The target is an SRPBCC domain-containing protein from Roseobacteraceae.

Target sequence: MTKPDFAMKIYIRCTQDALWDALSDPDSMAAYHFMCNSVQGEAVEGGTLTWLLPDGNPLLTQRPTSVVPKTRIEATFEPHFFGPDAPASRMAFLIEPQGDMCKLTIEHYDLAKGQDGVAEGWARMASSLKSWLETGTAMKSSM

Starting nanobody, numbered sequentially along the chain: EVQLVESGGGVVQPGGSLRLSCVASRIISIYSRMAWYRQTPGNQRDWLATIVSGILTGYADSVKGRFTVSRDNAKNTVYLQMNSLRPEDTALYYCRDDDKGYWGQGTLVTVSS

A model of the two together, with the target as the first chain:
Amino acid sequence: MTKPDFAMKIYIRCTQDALWDALSDPDSMAAYHFMCNSVQGEAVEGGTLTWLLPDGNPLLTQRPTSVVPKTRIEATFEPHFFGPDAPASRMAFLIEPQGDMCKLTIEHYDLAKGQDGVAEGWARMASSLKSWLETGTAMKSSM
Amino acid sequence: EVQLVESGGGVVQPGGSLRLSCVASRIISIYSRMAWYRQTPGNQRDWLATIVSGILTGYADSVKGRFTVSRDNAKNTVYLQMNSLRPEDTALYYCRDDDKGYWGQGTLVTVSS
């Protein structure tokens, strides 16, 4: 059993179905991500998700390795911003409904040297996701 | 095509600081992956740091905590602030647009006692 290199938990006032759709639907992902405006592919085991920046360049590739509907997604994390030979890492989303809210846990594993910048990315993604689900307005980066 | 020009290199004593600049000849997208590399004679270029949009950064373990990459979009400039310099940081430092594959010509940093 490996311990994550990074973990965070947030609480979002939304249904489990709404959070699941946000974390598994490429159009939703593009709507709330703080930098990317397009996501291609499918959030299914063996599939590929490619997150694209507004200029069309890829930011991130994920390859889901385990998908438990409504509850959990595990995927590889293959960033395009840690240098030419950066090894892939792994991440997980875990959804736990709690009354009128959902607890979202984000875990990150196998971070290579110099990849600790993922923490800022997760914080900004999570903030935008929460804002989008609760208010309909994403928190897009302006810089 | 975009040309990248590094500057700010020089000779400094161990423990000193330098700030390198990389100026682009044309406006580059704030989403471009801009990076710094360095090279010593007889070796491959080593990745040091990357910045996307001024927000997402990554650093090689050898420079983390001592070097900081930043970006001034109004000036089309990427910076590398180098602190606590060591003799092993002596190298030719390059700026690169990792999306397009464009390299600068390099600026020499010498750290000598």

All structures and binding effects described here come from computation, and none has been measured.

## Variant 1: R33N and I55L

In the nanobody's CDR1, R33 hydrogen-bonds to the backbone of target H80 and lies against H80 and F81. In CDR2, I55 touches target F34 and R124.

Together, R33N and I55L are predicted to impair binding, and the variant cannot be placed reliably on the target. Leucine is a modest change from isoleucine, whereas asparagine is much shorter than arginine and may not reach the H80 backbone. The starting design remains the parent, the best design so far and the base for the next edits.

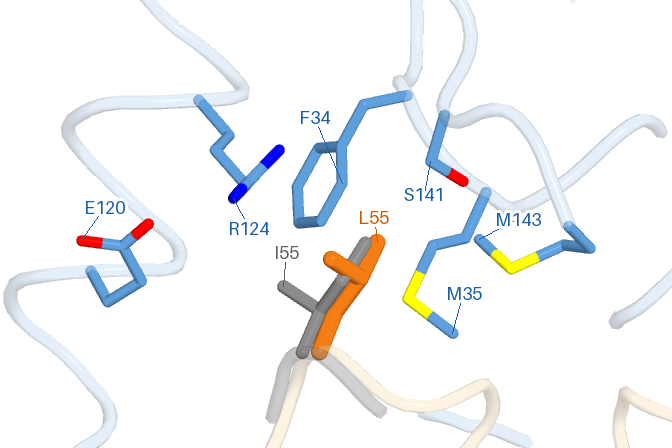
I55L beside target F34, M35 and R124, with the old side chain in gray, the new one in orange and target residues in blue. Only one of the repeated predictions is pictured each time, with dashes for its possible hydrogen bonds; some don't hold up in repeat predictions, and the text doesn't count them.

## Variant 2: Y31M and T50R

Y31M replaces a CDR1 ring that rests on target L53 and P54. T50R replaces a small CDR2 residue next to target F81.

The pair is predicted to be damaging, with no dependable binding pose. Methionine lacks tyrosine's flat face, and a long, charged arginine may be hard to accommodate beside F81.

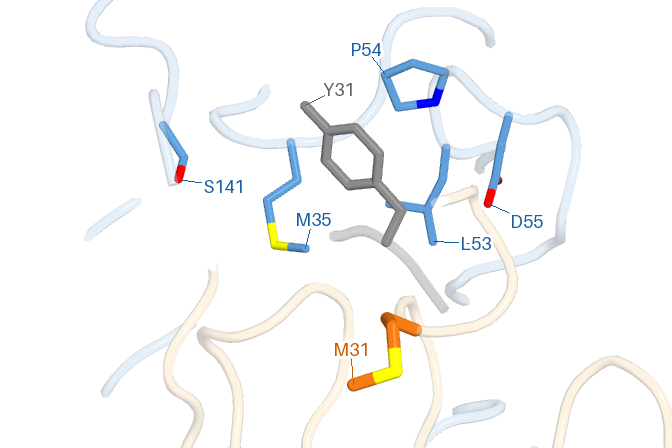
Y31M laid onto the parent's pose, near target M35, L53, P54 and D55.

## Variant 3: Y31R and G58T

Y31R again changes the nanobody's contact with target L53 and P54. G58T adds a side chain in CDR2, where glycine only grazes target F82 and G114.

Binding is predicted to be impaired, and the pose is uncertain. Arginine might seem a good partner for nearby target D55, but it gives up the ring against leucine and proline. The branched threonine could also crowd its site.

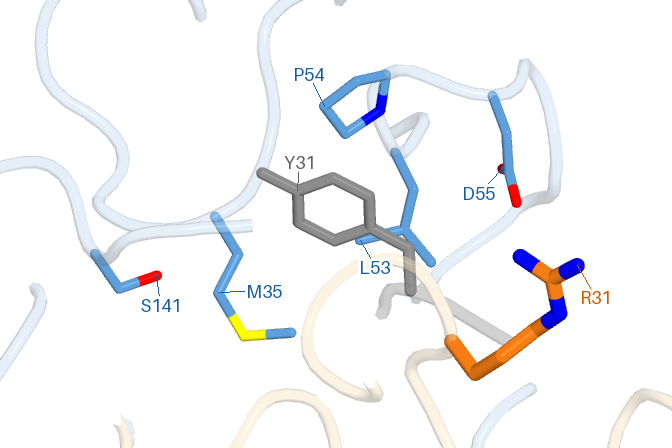
Y31R with target M35, L53, P54 and D55.

## Variant 4: L56V and Y59I

Both edits fall in CDR2. L56 sits in a hydrophobic cluster formed by target F34, M35, L59 and F81, while Y59 makes a backbone-to-backbone hydrogen bond with target G114.

This combination is predicted to be damaging, and no clear arrangement of the complex emerges. The shorter valine probably underfills the cluster. Isoleucine could still make the backbone bond, though it may shift the chain that presents it.

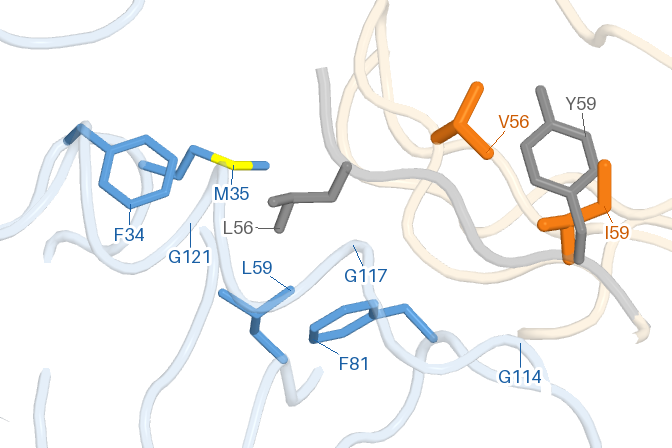
L56V and Y59I laid onto the parent's pose, near target F34, M35, L59, F81 and G114.

## Variant 5: L56F and D99N

L56F enlarges the residue among target F34, M35, L59 and F81. D99N removes a negative charge from CDR3, where aspartate hydrogen-bonds to target N57 but also lies close to the like-charged target D55.

These edits are predicted to improve binding, and the variant becomes the parent. F56 meets the same cluster, probably filling it better, and N99 keeps the bond to N57 without the repulsion. Either or both could explain the gain. Elsewhere, the nanobody's Y31 reaches target D55, I55 takes over from V52 against target M35, and K64 touches target G114 as Y59 loses its bond there.

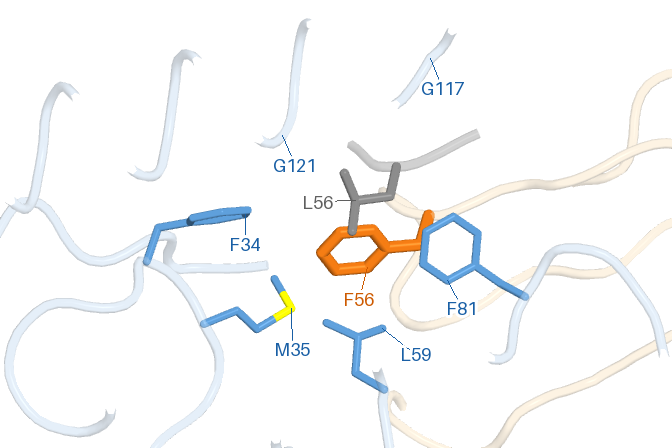
L56F among target F34, M35, L59 and F81.

## Variant 6: Y31K and T50K

Lysines replace Y31, which now covers target M35, L53, P54 and D55, and T50, which adjoins target F81.

The variant is predicted to impair binding severely and has no trustworthy pose. Both sites have hydrophobic partners, so the likely cost is that of shielding charges from water, along with losing the ring.

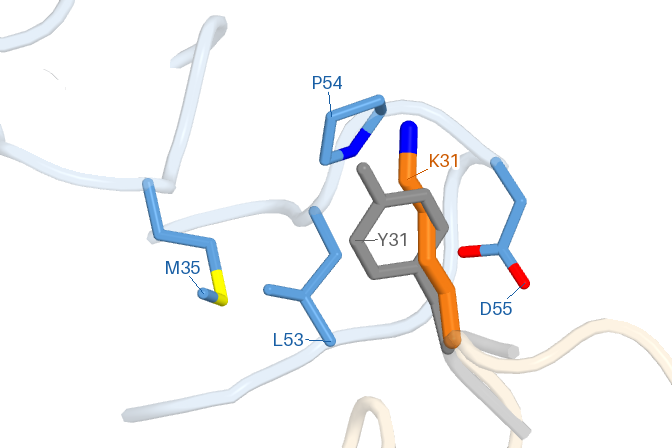
Y31K laid onto the parent's pose, beside target M35, L53, P54 and D55.

## Variant 7: I55F and F56Q

I55F puts a ring where isoleucine touches target M35 and M143. F56Q removes the neighboring ring from the cluster of target F34, M35, L59 and F81.

The result is predicted to be highly damaging, leaving the binding mode unresolved. Glutamine's polar amide is probably a poor match for the cluster, and a ring one position earlier does not make up for it.

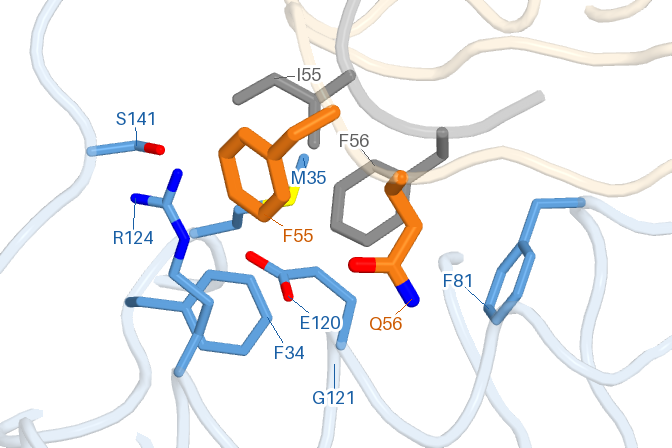
I55F and F56Q with target F34, M35, F81 and R124.

## Variant 8: T50H and I55K

These CDR2 edits replace T50, against target F81, and I55, against target M35 and M143.

They are predicted to impair binding sharply, again without a credible pose. Histidine may be too bulky for threonine's place. Lysine brings a positive charge to a methionine surface near target R124, which could repel it.

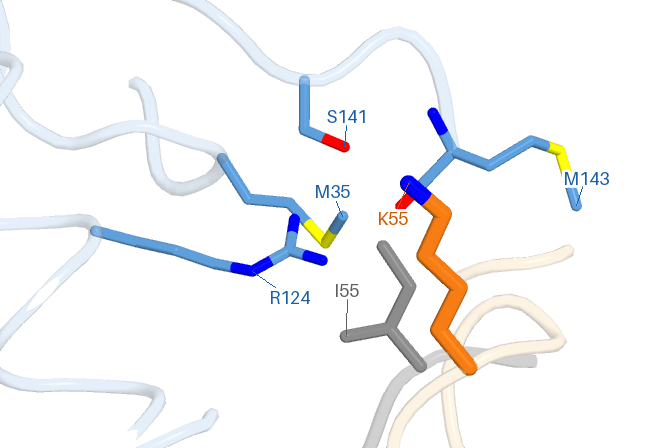
I55K laid onto the parent's pose, near target M35, R124 and M143.

## Variant 9: I30H and R33H

Histidines replace two CDR1 residues: I30, which touches target M143, and R33, which lies against target H80 and hydrogen-bonds to its backbone.

The pair is predicted to be tolerated, with binding about unchanged, so the parent stays. H30 makes no lasting contact. H33 remains against H80 and bonds to the backbone of target P58 instead. This suggests that the I30 contact is dispensable and that another hydrogen-bonding residue can stand in for R33.

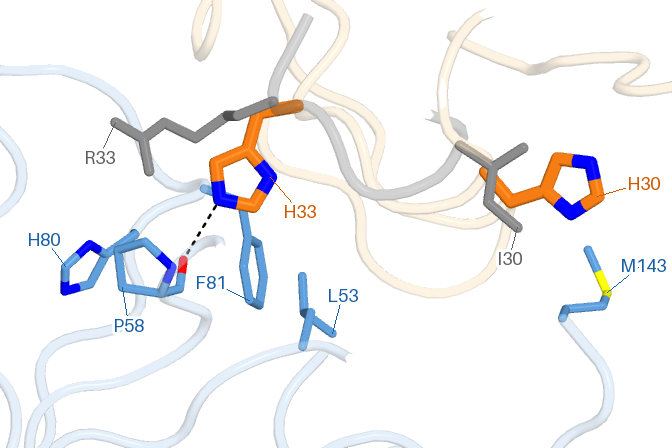
R33H and I30H with target P58, H80, F81 and M143.

## Variant 10: S32A and V52I

S32A removes a CDR1 hydroxyl that only brushes target D55 and N57. V52I enlarges a CDR2 residue in faint contact with target L53 and F81.

Predicted binding hardly moves, and neither edit is kept. A32 is as peripheral as the serine was. I52 does settle against target L59 and F81, but extra contact need not bring a net gain.

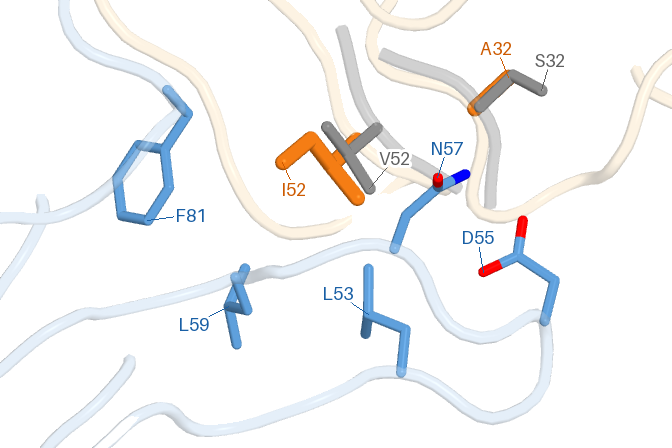
V52I and S32A with target L53, D55, N57, L59 and F81.

## Variant 11: Y31F and N99Y

Y31F takes the hydroxyl off the ring covering target M35, L53, P54 and D55. N99Y replaces the CDR3 amide that hydrogen-bonds to target N57.

The edits are predicted to be damaging, and the nanobody's placement becomes doubtful. A bulky tyrosine is unlikely to reproduce asparagine's bond, and the hydroxyl lost from Y31 may matter too.

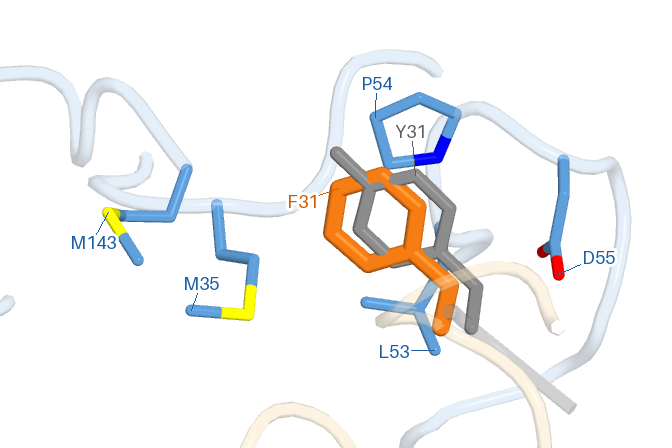
Y31F beside target M35, L53, P54 and D55.

## Variant 12: I55G and F56L

I55G deletes the side chain that meets target M35 and M143. F56L restores the original leucine among target F34, M35, L59 and F81.

This variant is predicted to impair binding greatly, and no convincing complex forms. Both edits strip hydrophobic bulk from CDR2, and glycine may also loosen the loop.

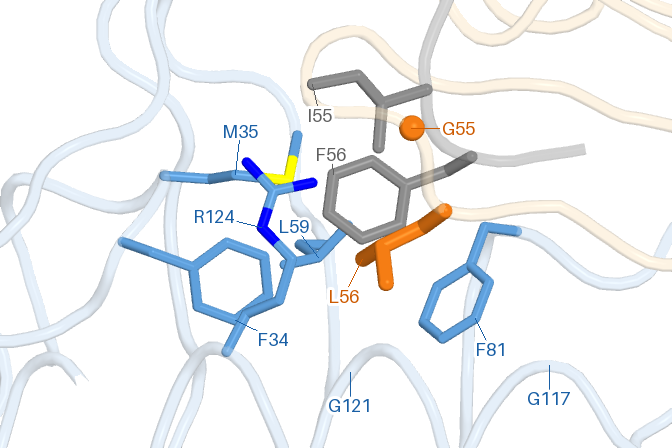
F56L and I55G with target F34, M35, L59, F81 and R124.

## Variant 13: S32A and T57I

S32A returns, at the fringe of target D55 and N57. Its partner is T57I, in CDR2, where threonine skims target F81 and F82.

This pairing is predicted to be advantageous and becomes the parent. Both new residues stay at the margin, so the contacts do not explain the gain. Isoleucine may suit the aromatic surroundings or steady the loop. The neutral outcome of variant 10, which also had S32A, hints at T57I without isolating it.

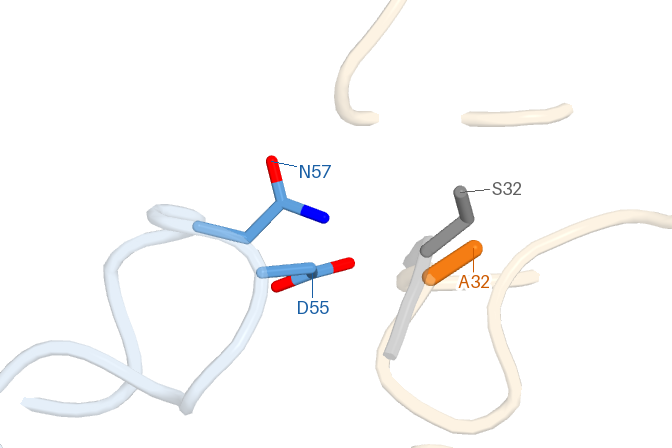
S32A near target D55 and N57.

## Variant 14: G54M and G58A

Two CDR2 glycines gain side chains. G54 has no consistent contact with the target, and G58 lies at the edge of target F81 and F82.

The edits are predicted to improve binding, and both pass into the new parent. M54 reaches target M143, and the methyl of A58 rests against F81 and F82. The nanobody's R33 also regains target F81, while K64 loses target G114. Added hydrophobic contact and a less flexible loop are both plausible reasons.

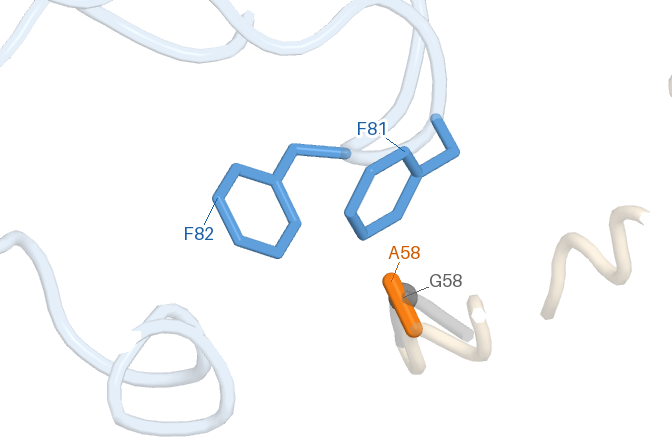
G58A beside target F81 and F82.

## Variant 15: F56L and A58G

These edits restore two starting residues, replacing F56 among target F34, M35, L59 and F81, and A58 against target F81 and F82.

The double reversal is predicted to be very damaging. L56 keeps the same partners, but G58 only grazes F82 and G114. The nanobody's V52 gains contact with target F81, while N99 loses its hydrogen bond to target N57. How fully this hydrophobic surface is filled seems to matter, beyond which residues are touched.

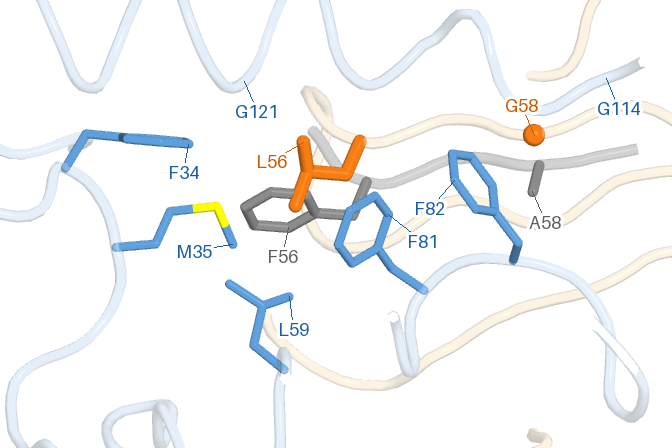
F56L and A58G with target F34, M35, L59, F81 and F82.

## Variant 16: V52I and I55L

V52I enlarges a residue loosely bordering target L53, L59 and F81. I55L reshapes one that lies against target M35 and R124.

Both together are predicted to be tolerated, with no clear gain, and the parent is retained. I52 meets F81 as the nanobody's R33 loses it, and L55 adds target F34 to its partners. Leucine's acceptability here casts suspicion on R33N in variant 1, although that parent was different.

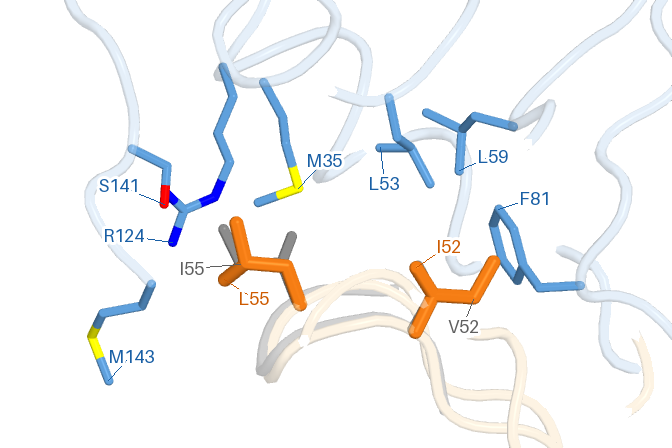
I55L and V52I with target M35, L59, F81 and R124.

## Variant 17: R33G and I57M

R33G removes the side chain that bonds to the target's H80 backbone and lies against H80 and F81. I57M changes a residue in slight contact with target F81.

Binding is predicted to be strongly impaired. Neither new residue holds a contact, and the nanobody's S53 loses target M35, though V52 gains target F81. Unlike histidine, glycine offers no replacement bond at position 33, which is a likely cause. Losing I57 may contribute.

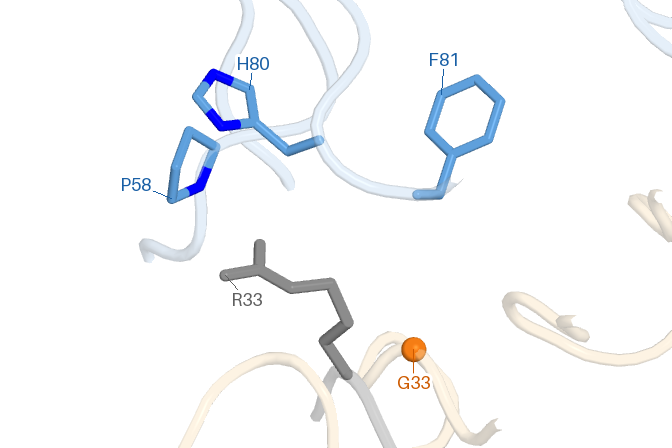
R33G near target P58, H80 and F81.

## Variant 18: Y31F and I55G

Y31F removes the hydroxyl from the ring on target M35, L53, P54 and D55, while I55G removes the side chain against target M35 and R124.

The combination is predicted to be severely damaging. F31 keeps all of tyrosine's partners, whereas G55 loses touch with the target. That points toward the missing isoleucine, though a role for the hydroxyl cannot be excluded.

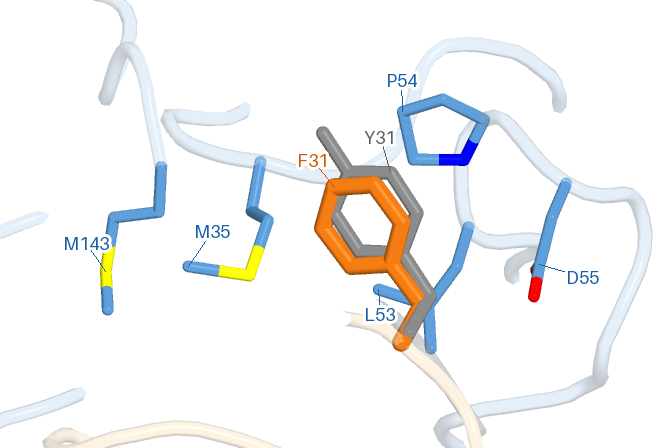
Y31F with target M35, L53, P54 and D55.

## The best design and what the target wants

Variant 14 is the best overall, carrying S32A, G54M, L56F, T57I, G58A and D99N. It is predicted to bind far better than the starting nanobody, with moderate confidence in the modelled interface.

Final sequence: EVQLVESGGGVVQPGGSLRLSCVASRIISIYARMAWYRQTPGNQRDWLATIVSMIFIAYADSVKGRFTVSRDNAKNTVYLQMNSLRPEDTALYYCRDDNKGYWGQGTLVTVSS

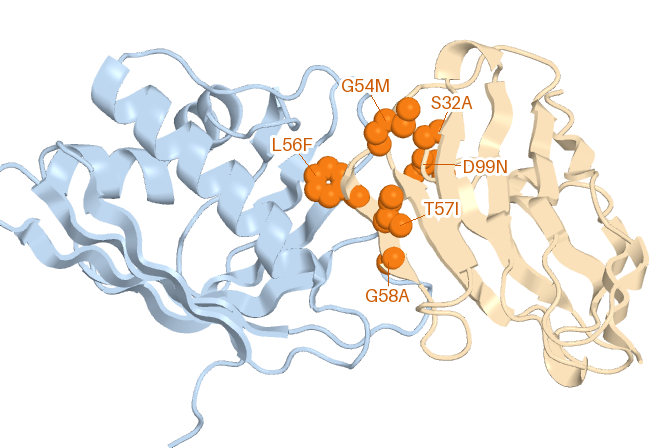
The final complex, with the target in pale blue, the nanobody in pale orange and side chains that differ from the start as orange spheres.

Because the edits came in pairs, preferences at single positions are inferences. Above all, the predictions favor a well-filled hydrophobic CDR2 against the target's loops. That means phenylalanine at 56 among target F34, M35, L59 and F81, isoleucine or leucine at 55 by M35 and R124, and methionine at 54 against M143. Small residues, T50 and A58, suit the space beside target F81, with isoleucine favored at the marginal position 57.

Around that core, the predictions favor keeping tyrosine at 31 over target L53 and P54, a hydrogen-bonding arginine or histidine at 33 near target H80, and a neutral asparagine at 99 for target N57. The nanobody's S29 bonds to target D55. Its framework contributes W47 against target F82 to P84, D61 against K113, and a salt bridge from K64 to D116, though none of these was varied.

The predictions argue against positive charges at 31, 50 or 55, smaller or polar residues at 56, glycine at 33 or 55, and a negative charge beside target D55.